An arginine juts from a helix beside an exposed strand edge on our target, the polyketide cyclase/dehydrase/lipid transport protein of Barrientosiimonas humi.

Target sequence: MTSLFGRVTSGPGVRIRNVHSRIARGGLADAERLIELLGGDDDALWPSDRWQPLLLDRGAVVGSRGGHGLVRYTVSAREPGLIEFTFDKGTGLVGSHRLSVEQLSGGRLLWMHELDGRSIMPRAATEAVVVLHDALIEDLLDAAEALGAGESLHRRRFGPAVAALHRLDRWFDRTPRAVASA

The starting 74-residue minibinder: MKELIIKVGDFTIEATIEFDKDTGEGYYSVTAKNENDLLTESGKIKTDEVEDLDEFAERFLKRKAEKFKELIEE

Backbone model:
Amino acid sequence: MTSLFGRVTSGPGVRIRNVHSRIARGGLADAERLIELLGGDDDALWPSDRWQPLLLDRGAVVGSRGGHGLVRYTVSAREPGLIEFTFDKGTGLVGSHRLSVEQLSGGRLLWMHELDGRSIMPRAATEAVVVLHDALIEDLLDAAEALGAGESLHRRRFGPAVAALHRLDRWFDRTPRAVASA
Amino acid sequence: MKELIIKVGDFTIEATIEFDKDTGEGYYSVTAKNENDLLTESGKIKTDEVEDLDEFAERFLKRKAEKFKELIEE
């Protein structure tokens, strides 16, 4: 289950296995607190400064519903250092994504984000989503790394393809959504 | 940006790395794709002790592409 290719079962659409990793400084307790804050007002990991915010109606607990922009999902697993989301029906994606952190030697952490699923969207749309996903996850991991080091976060400039797709993505999701109030 | 592209069976493996001008850090992506699959690994590497970035990038991308090739062939 943790290999890059995993076990592939037949099904409609394109099989996606997408893995991001980052070595960061810090301790597991601090990283766990960052995961606990996902999807809420004090979320320090999700790159809401330039991506659609992650909103979870019950916070980082199993059964919490939400997502970002048009991508809808539900928290399906929660353990110390791990949160997993399963895509809701009707999103064009089937499967899950997870964020996890593991303690390494020398006061360092291994952050990982894994997307494992299938896309039933047209191939071009699927590839566009992956391009946006990659940029978003790297922004999230940049935040995790900066926080762990106690450093100011510096946002990299998007390349032309990401910038174009990022602008389109924000344009399509400009319609206000109801936000769960705390 | 450095790029390495190889074909293994019906997969195309594309490995790329870009270096941030301000920090010197490398951001890489390795994708293996065919009609039915999109398999990607992405990450960041430090290069502050690297004497020759071009040589390092070539070796790094080759190593990553070979990892994917081995996984595809098993």
């Amino acid at each position: 289950m943790t290999s890059l290719f995993g076990r592939v079962t037949s099904g409609p659409g394109v099989r996606i296995r997408n893995v991001h990793s980052r070595i960061a400084r810090g301790g597991l307790a601090d990283a766990e607190r960052l995961i606990e804050l996902l999807g809420g007002d004090d979320d320090a990991l999700w790159p809401s400064d330039r991506w659609q915010p992650l909103l979870l109606d019950r916070g980082a607990v199993v059964g919490s519903r939400g997502g970002h922009g048009l991508v809808r999902y539900t928290v399906s697993a929660r353990e110390p250092g791990l949160i997993e989301f399963t895509f809701d029906k009707g999103t064009g994606l089937v499967g899950s994504h997870r964020l996890s952190v593991e303690q390494l030697s020398g006061g360092r952490l291994l952050w990982m984000h894994e997307l494992d699923g299938r896309s039933i969207m047209p191939r071009a749309a699927t590839e566009a989503v992956v391009v946006l996903h990659d940029a978003l996850i790297e922004d999230l991991l940049d935040a995790a790394e900066a926080l762990g080091a106690g450093e100011s976060l510096h946002r990299r400039r998007f390349g032309p393809a990401v910038a174009a797709l990022h602008r389109l993505d924000r344009w399509f999701d400009r319609t206000p959504r109801a936000v769960a109030s705390a | 940006m450095k790029e390495l592209i190889i074909k293994v069976g019906d997969f195309t493996i594309e490995a790329t790395i870009e270096f941030d001008k301000d920090t010197g850090e490398g951001y890489y992506s390795v994708t293996a794709k065919n009609e039915n699959d999109l398999l990607t690994e992405s990450g960041k590497i430090k290069t502050d002790e690297v004497e020759d970035l071009d040589e390092f990038a070539e070796r790094f991308l080759k190593r990553k592409a070979e990892k994917f090739k081995e996984l595809i062939e098993e």

Every structure and effect here is a model's prediction, unverified by experiment.

That arginine is target Arg123. Beside it, the binder's fourth strand pairs with target Arg15 through Ser21. Each trial alters the parent sequence, the best binder so far.

Trial 1 combines Ala15Val, away from the interface, with Leu38Ile, where leucine rests against target Val14 and Arg123. Is this harmful or helpful to the complex?

Prediction: Roughly neutral. Isoleucine keeps those contacts, as suits a similarly sized hydrophobic residue.

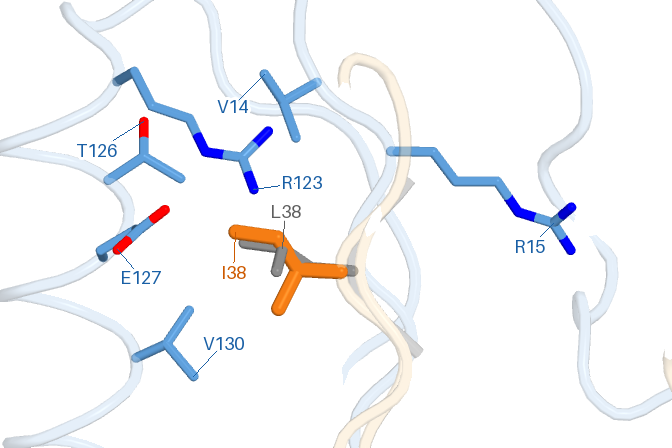
Leu38Ile near target Val14 and Arg123, with the old side chain gray, the new orange and target residues blue. Here and below, any dashes link polar atoms that lie close in one sampled model; a bond that most other predictions lack is treated as absent in the text.

Trial 2 makes Tyr28Phe and Lys46Pro. The tyrosine has no steady target contact, while the lysine grazes target Glu145. What does this do to binding?

Prediction: It weakens binding. Neither replacement holds a contact. Proline removes a positive charge near an acid and may distort the strand.

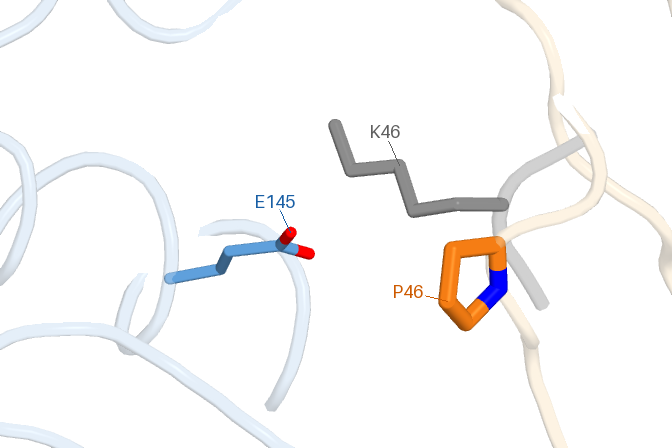
Lys46Pro with target Glu145.

Trial 3 brings Lys33Leu, Thr40Asn and Lys44Tyr. Lys33 brushes target Arg123, Thr40 pairs with the target strand and touches its Asn18, and Lys44 lies along target Arg22, forming a salt bridge with Glu145. Does this improve on the parent sequence?

Prediction: No, a large step backward. The model cannot place the binder reliably, so contacts offer no explanation. Losing the salt bridge and a strand-favoring threonine could both contribute.

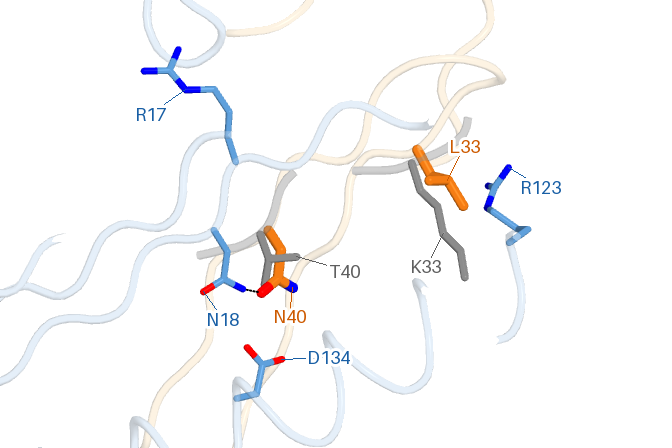
Thr40Asn and Lys33Leu with target Arg17, Asn18 and Arg123.

Trial 4 tries Tyr27Ser, Asn34Ser and Ser42Thr. Tyr27 leans on target Arg156, Asn34 makes a backbone hydrogen bond to target Arg123, and Ser42 pairs with target Val19 and Ser21 beside His20. Is this variant worse at binding?

Prediction: Yes, it is worse. Ser34 and Thr42 preserve their contacts, but little Ser27 loses target Arg156, a plausible cost.

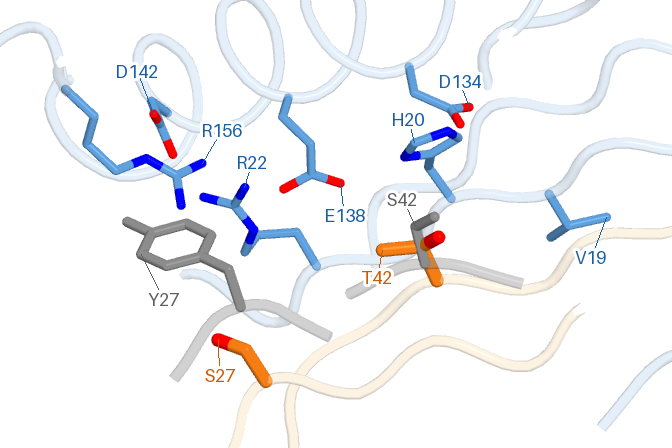
Ser42Thr and Tyr27Ser with target His20 and Arg156.

Trial 5 makes Asn36Ser, Leu38Val and Ser42Pro. All three original residues bond to the target strand's backbone, Asn36 from a loop to target Arg15. How does the interaction change?

Prediction: It is diminished. Ser36 keeps its bond, but the shorter Val38 loses target Val14 and Arg123. Pro42, lacking an amide hydrogen, touches target His20 and Asp134 but stops pairing. Either loss could matter.

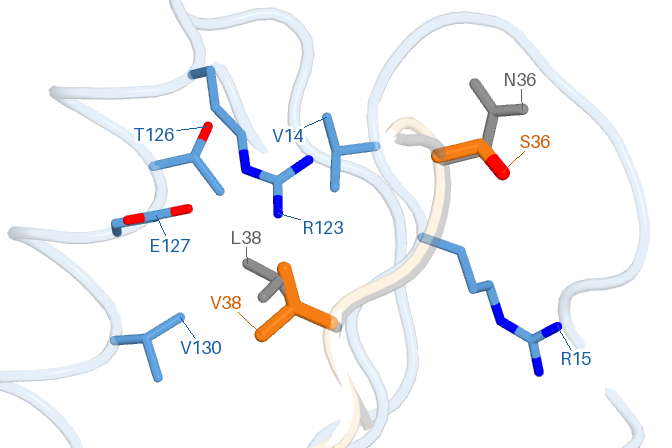
Leu38Val and Asn36Ser with target Val14, Arg15 and Arg123.

Trial 6 joins Asn36Asp, at that same loop bond, with Gly43Leu and Leu71Gln. Gly43 skims target Ser21 and Glu138, and helical Leu71 touches target Leu4 and Phe5. Does affinity stay intact?

Prediction: No, affinity drops. Asp36 keeps its bond, Leu43 adds no firm contact, and polar Gln71 loses target Leu4. The cause is unclear.

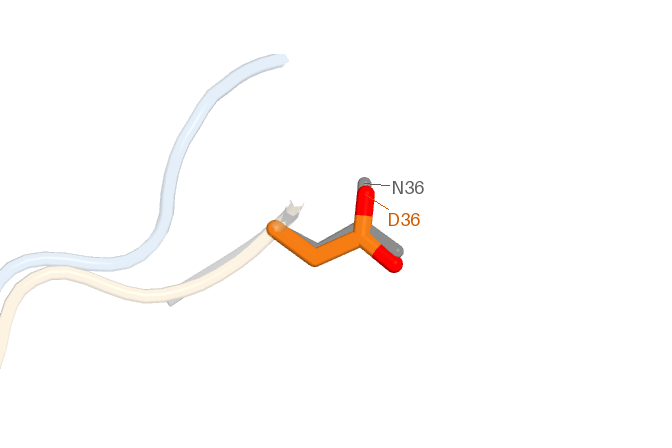
Asn36Asp, with no target residue close enough to draw.

Trial 7 pairs Asn34Ser, at the bond to target Arg123, with Lys46Pro, near target Glu145. Harmful or helpful?

Prediction: Harmful. Ser34 retains its bond, while Pro46 loses touch, and contacts elsewhere with target Leu4 and Phe5 disappear. Both changes appeared in earlier setbacks, so neither can be singled out.

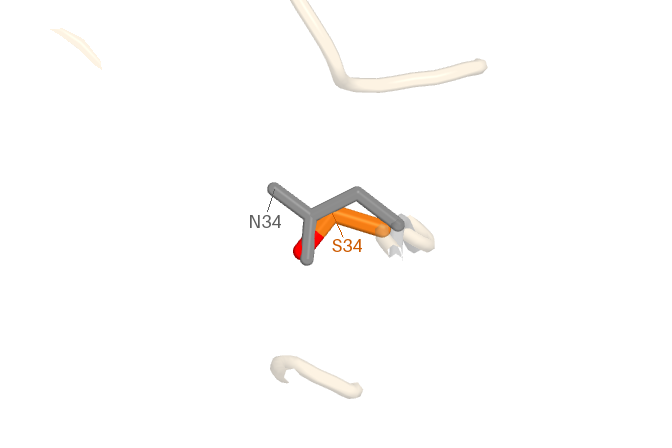
Asn34Ser, with no target residue within drawing range.

Trial 8 combines Asn36Asp and Ser42Pro, both at backbone pairing positions, with Ile72Val, where isoleucine just reaches target Phe5. What happens to binding?

Prediction: It holds steady. Asp36 stays bonded, Val72 loses contact and Pro42 again stops pairing. New salt bridges, binder Lys33 to target Glu127 and binder Lys44 to target Asp142, might compensate, though trial 5 had them too.

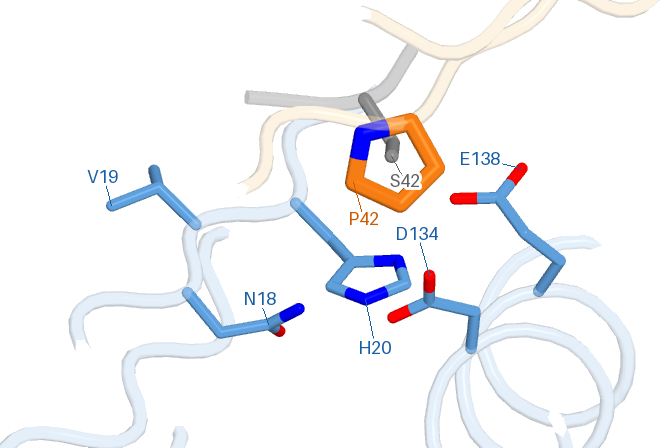
Ser42Pro with target Val19, His20 and Asp134.

Trial 9 introduces Asn36Trp, Leu38Trp and Glu41Ile. Asn36 bonds to target Arg15, Leu38 meets target Val14 and Arg123, and Glu41 grazes target Leu4 and Val19. Is this an improvement?

Prediction: No, roughly equal. Pairing survives, and Ile41 remains peripheral. Trp38 trades target Arg123 for Thr126, Glu127 and Val130, suggesting room for bulk without an evident reward.

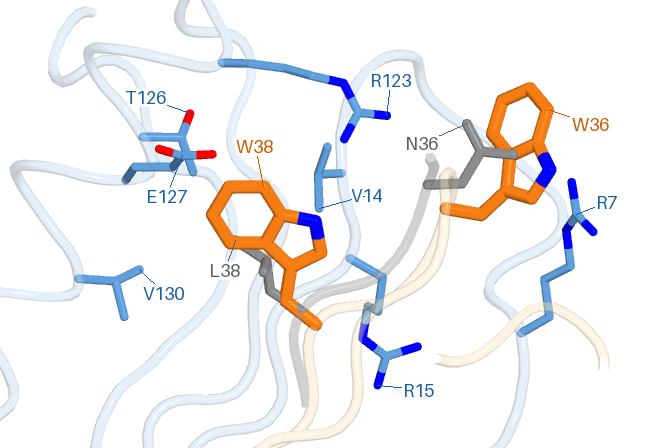
Leu38Trp and Asn36Trp with target Val14, Thr126, Glu127 and Val130.

Trial 10 makes Glu35Leu and Asp37Gln. Glu35 has a backbone hydrogen bond to target Arg123, and Asp37 brushes target Val14, Arg15 and Arg123. Is binding worse?

Prediction: No, it is equivalent. Leu35 keeps the bond and Gln37 settles against target Arg15. Neither acid seems essential, despite the neighboring arginines.

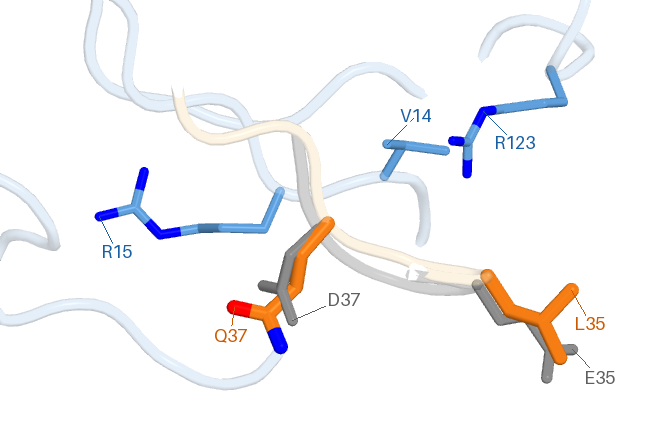
Asp37Gln and Glu35Leu with target Arg15 and Arg123.

Trial 11 tries Glu41Gln, Lys44Tyr and Phe68Tyr. Glu41 is peripheral, Lys44 bridges to target Glu145, and Phe68 touches target Leu4. How is the interaction altered?

Prediction: It is greatly diminished. Gln41 and Tyr68 change little. Tyr44 contacts target Arg22 and hydrogen-bonds to Arg156, but the salt bridge is gone. Both Lys44Tyr variants fare badly, suggesting that the charge matters.

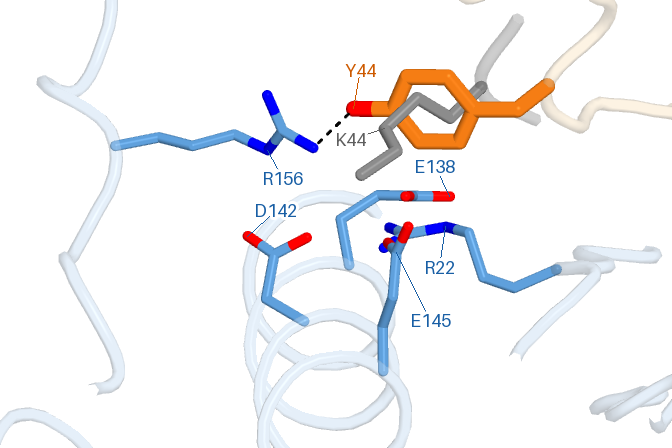
Lys44Tyr with target Arg22, Glu145 and Arg156.

Trial 12 pairs Leu38Ile, beside target Val14 and Arg123, with Phe68Met, beside target Leu4. Is affinity unchanged?

Prediction: No, affinity increases, and this becomes the parent sequence. Ile38 keeps its contacts, Met68 has no steady one, and binder Lys33 bridges to target Glu127. Isoleucine and that bridge also appeared in neutral trial 1, so the contacts leave the gain unexplained.

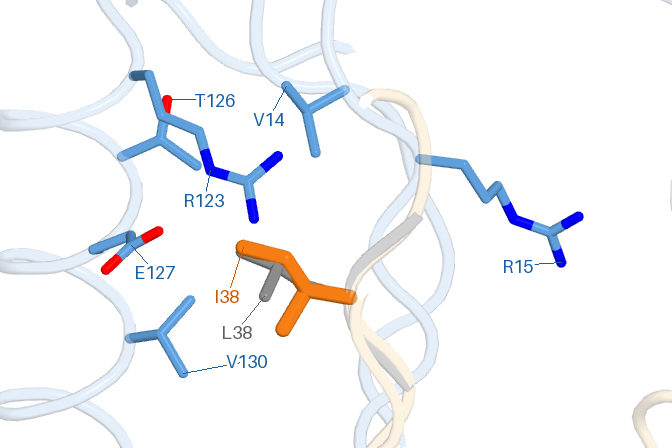
Leu38Ile with target Val14, Arg123 and Glu127.

Trial 13 makes Asp37Leu, Ile38Met and Ser42Pro. In this parent, Asp37 forms a salt bridge with target Arg7, Ile38 meets target Val14 and Arg123, and Ser42 pairs with the target strand. Harmful or helpful?

Prediction: Very harmful. Leu37 touches target Phe5 and Arg15, and Met38 extends to target Glu127 and Val130. However, the Arg7 bridge, the pairing at 42 and a bridge from binder Lys46 to target Glu145 all vanish. Those losses may add up, since trial 8 tolerated Pro42.

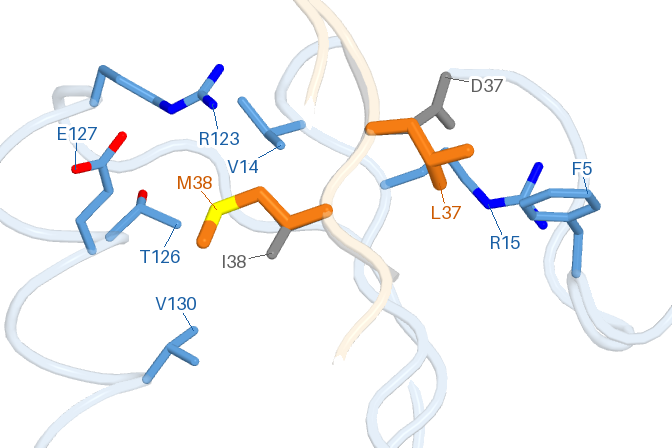
Ile38Met and Asp37Leu with target Phe5, Arg15 and Val130.

Trial 14 brings Asp37Glu, Glu41Arg and Ser42Asn. Asp37 bridges to target Arg7, Glu41 skims target Val19, and Ser42 pairs beside target His20. What does this do to binding?

Prediction: It strengthens binding, and all three changes enter the parent sequence. Glu37 loses the bridge and Arg41 stays peripheral. Asn42 keeps the pairing and adds hydrogen bonds to target His20 and the Val19 backbone, making its amide the likeliest contributor. Binder Tyr27 also gains a hydrogen bond to target Asp142.

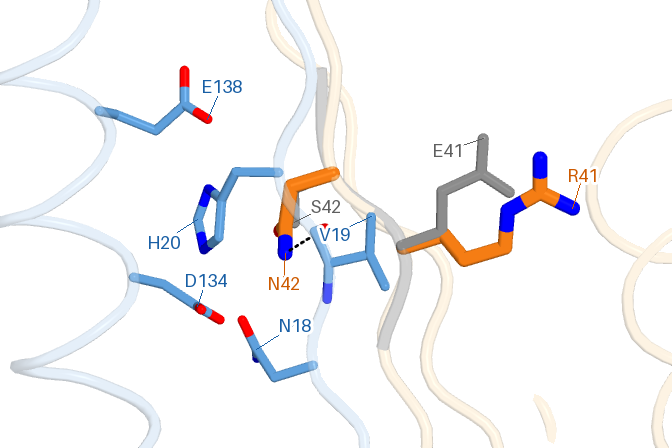
Ser42Asn and Glu41Arg with target Val19 and His20.

Trial 15 makes Glu37Thr and Arg41Glu, replacing residues that only graze the target strand. Is this an improvement on the parent sequence?

Prediction: No, roughly equal, so the parent stays. Thr37 rests on target Arg15, Glu41 remains peripheral, and binder Tyr27 loses its hydrogen bond. This tolerance points toward Asn42 as the earlier benefit, without isolating it.

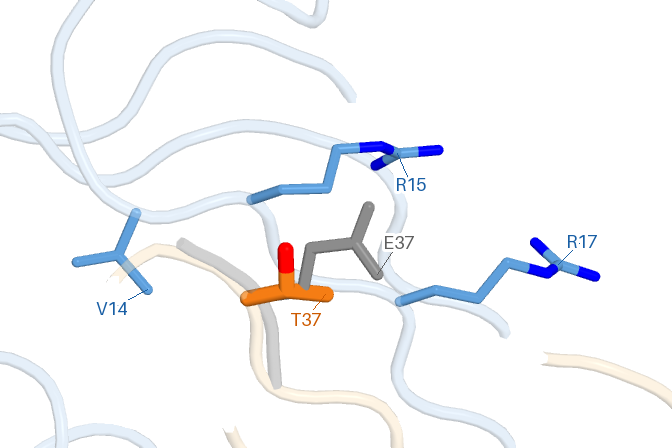
Glu37Thr with target Val14, Arg15 and Arg17.

The best design, from trial 14, carries Asp37Glu, Leu38Ile, Glu41Arg, Ser42Asn and Phe68Met. It is predicted to bind better than the start, with a confidently modelled interface.

Final sequence: MKELIIKVGDFTIEATIEFDKDTGEGYYSVTAKNENEILTRNGKIKTDEVEDLDEFAERFLKRKAEKMKELIEE

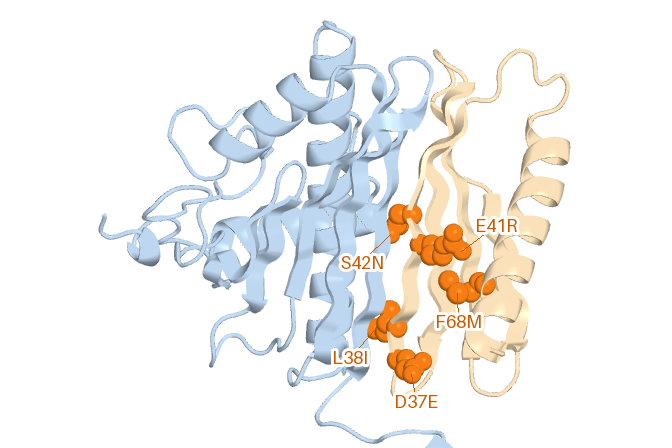
The final complex, target pale blue and binder pale orange, with side chains that differ from the start as orange spheres.

For this target, the predictions favor a continuous strand pairing through binder positions 36, 38, 40 and 42. They favor isoleucine at 38 against target Val14 and Arg123, threonine at 40 beside target Asn18, and asparagine at 42 bonding to target His20. On the flanks, they favor Lys44 opposite target Glu145 and Tyr27 against target Arg156. Binder positions 35, 37 and 41 appear forgiving. Although no change was tested alone, the modelled setbacks caution against tyrosine at 44, proline at 42 or 46, serine at 34, and shrinking the side chains at 27 or 38.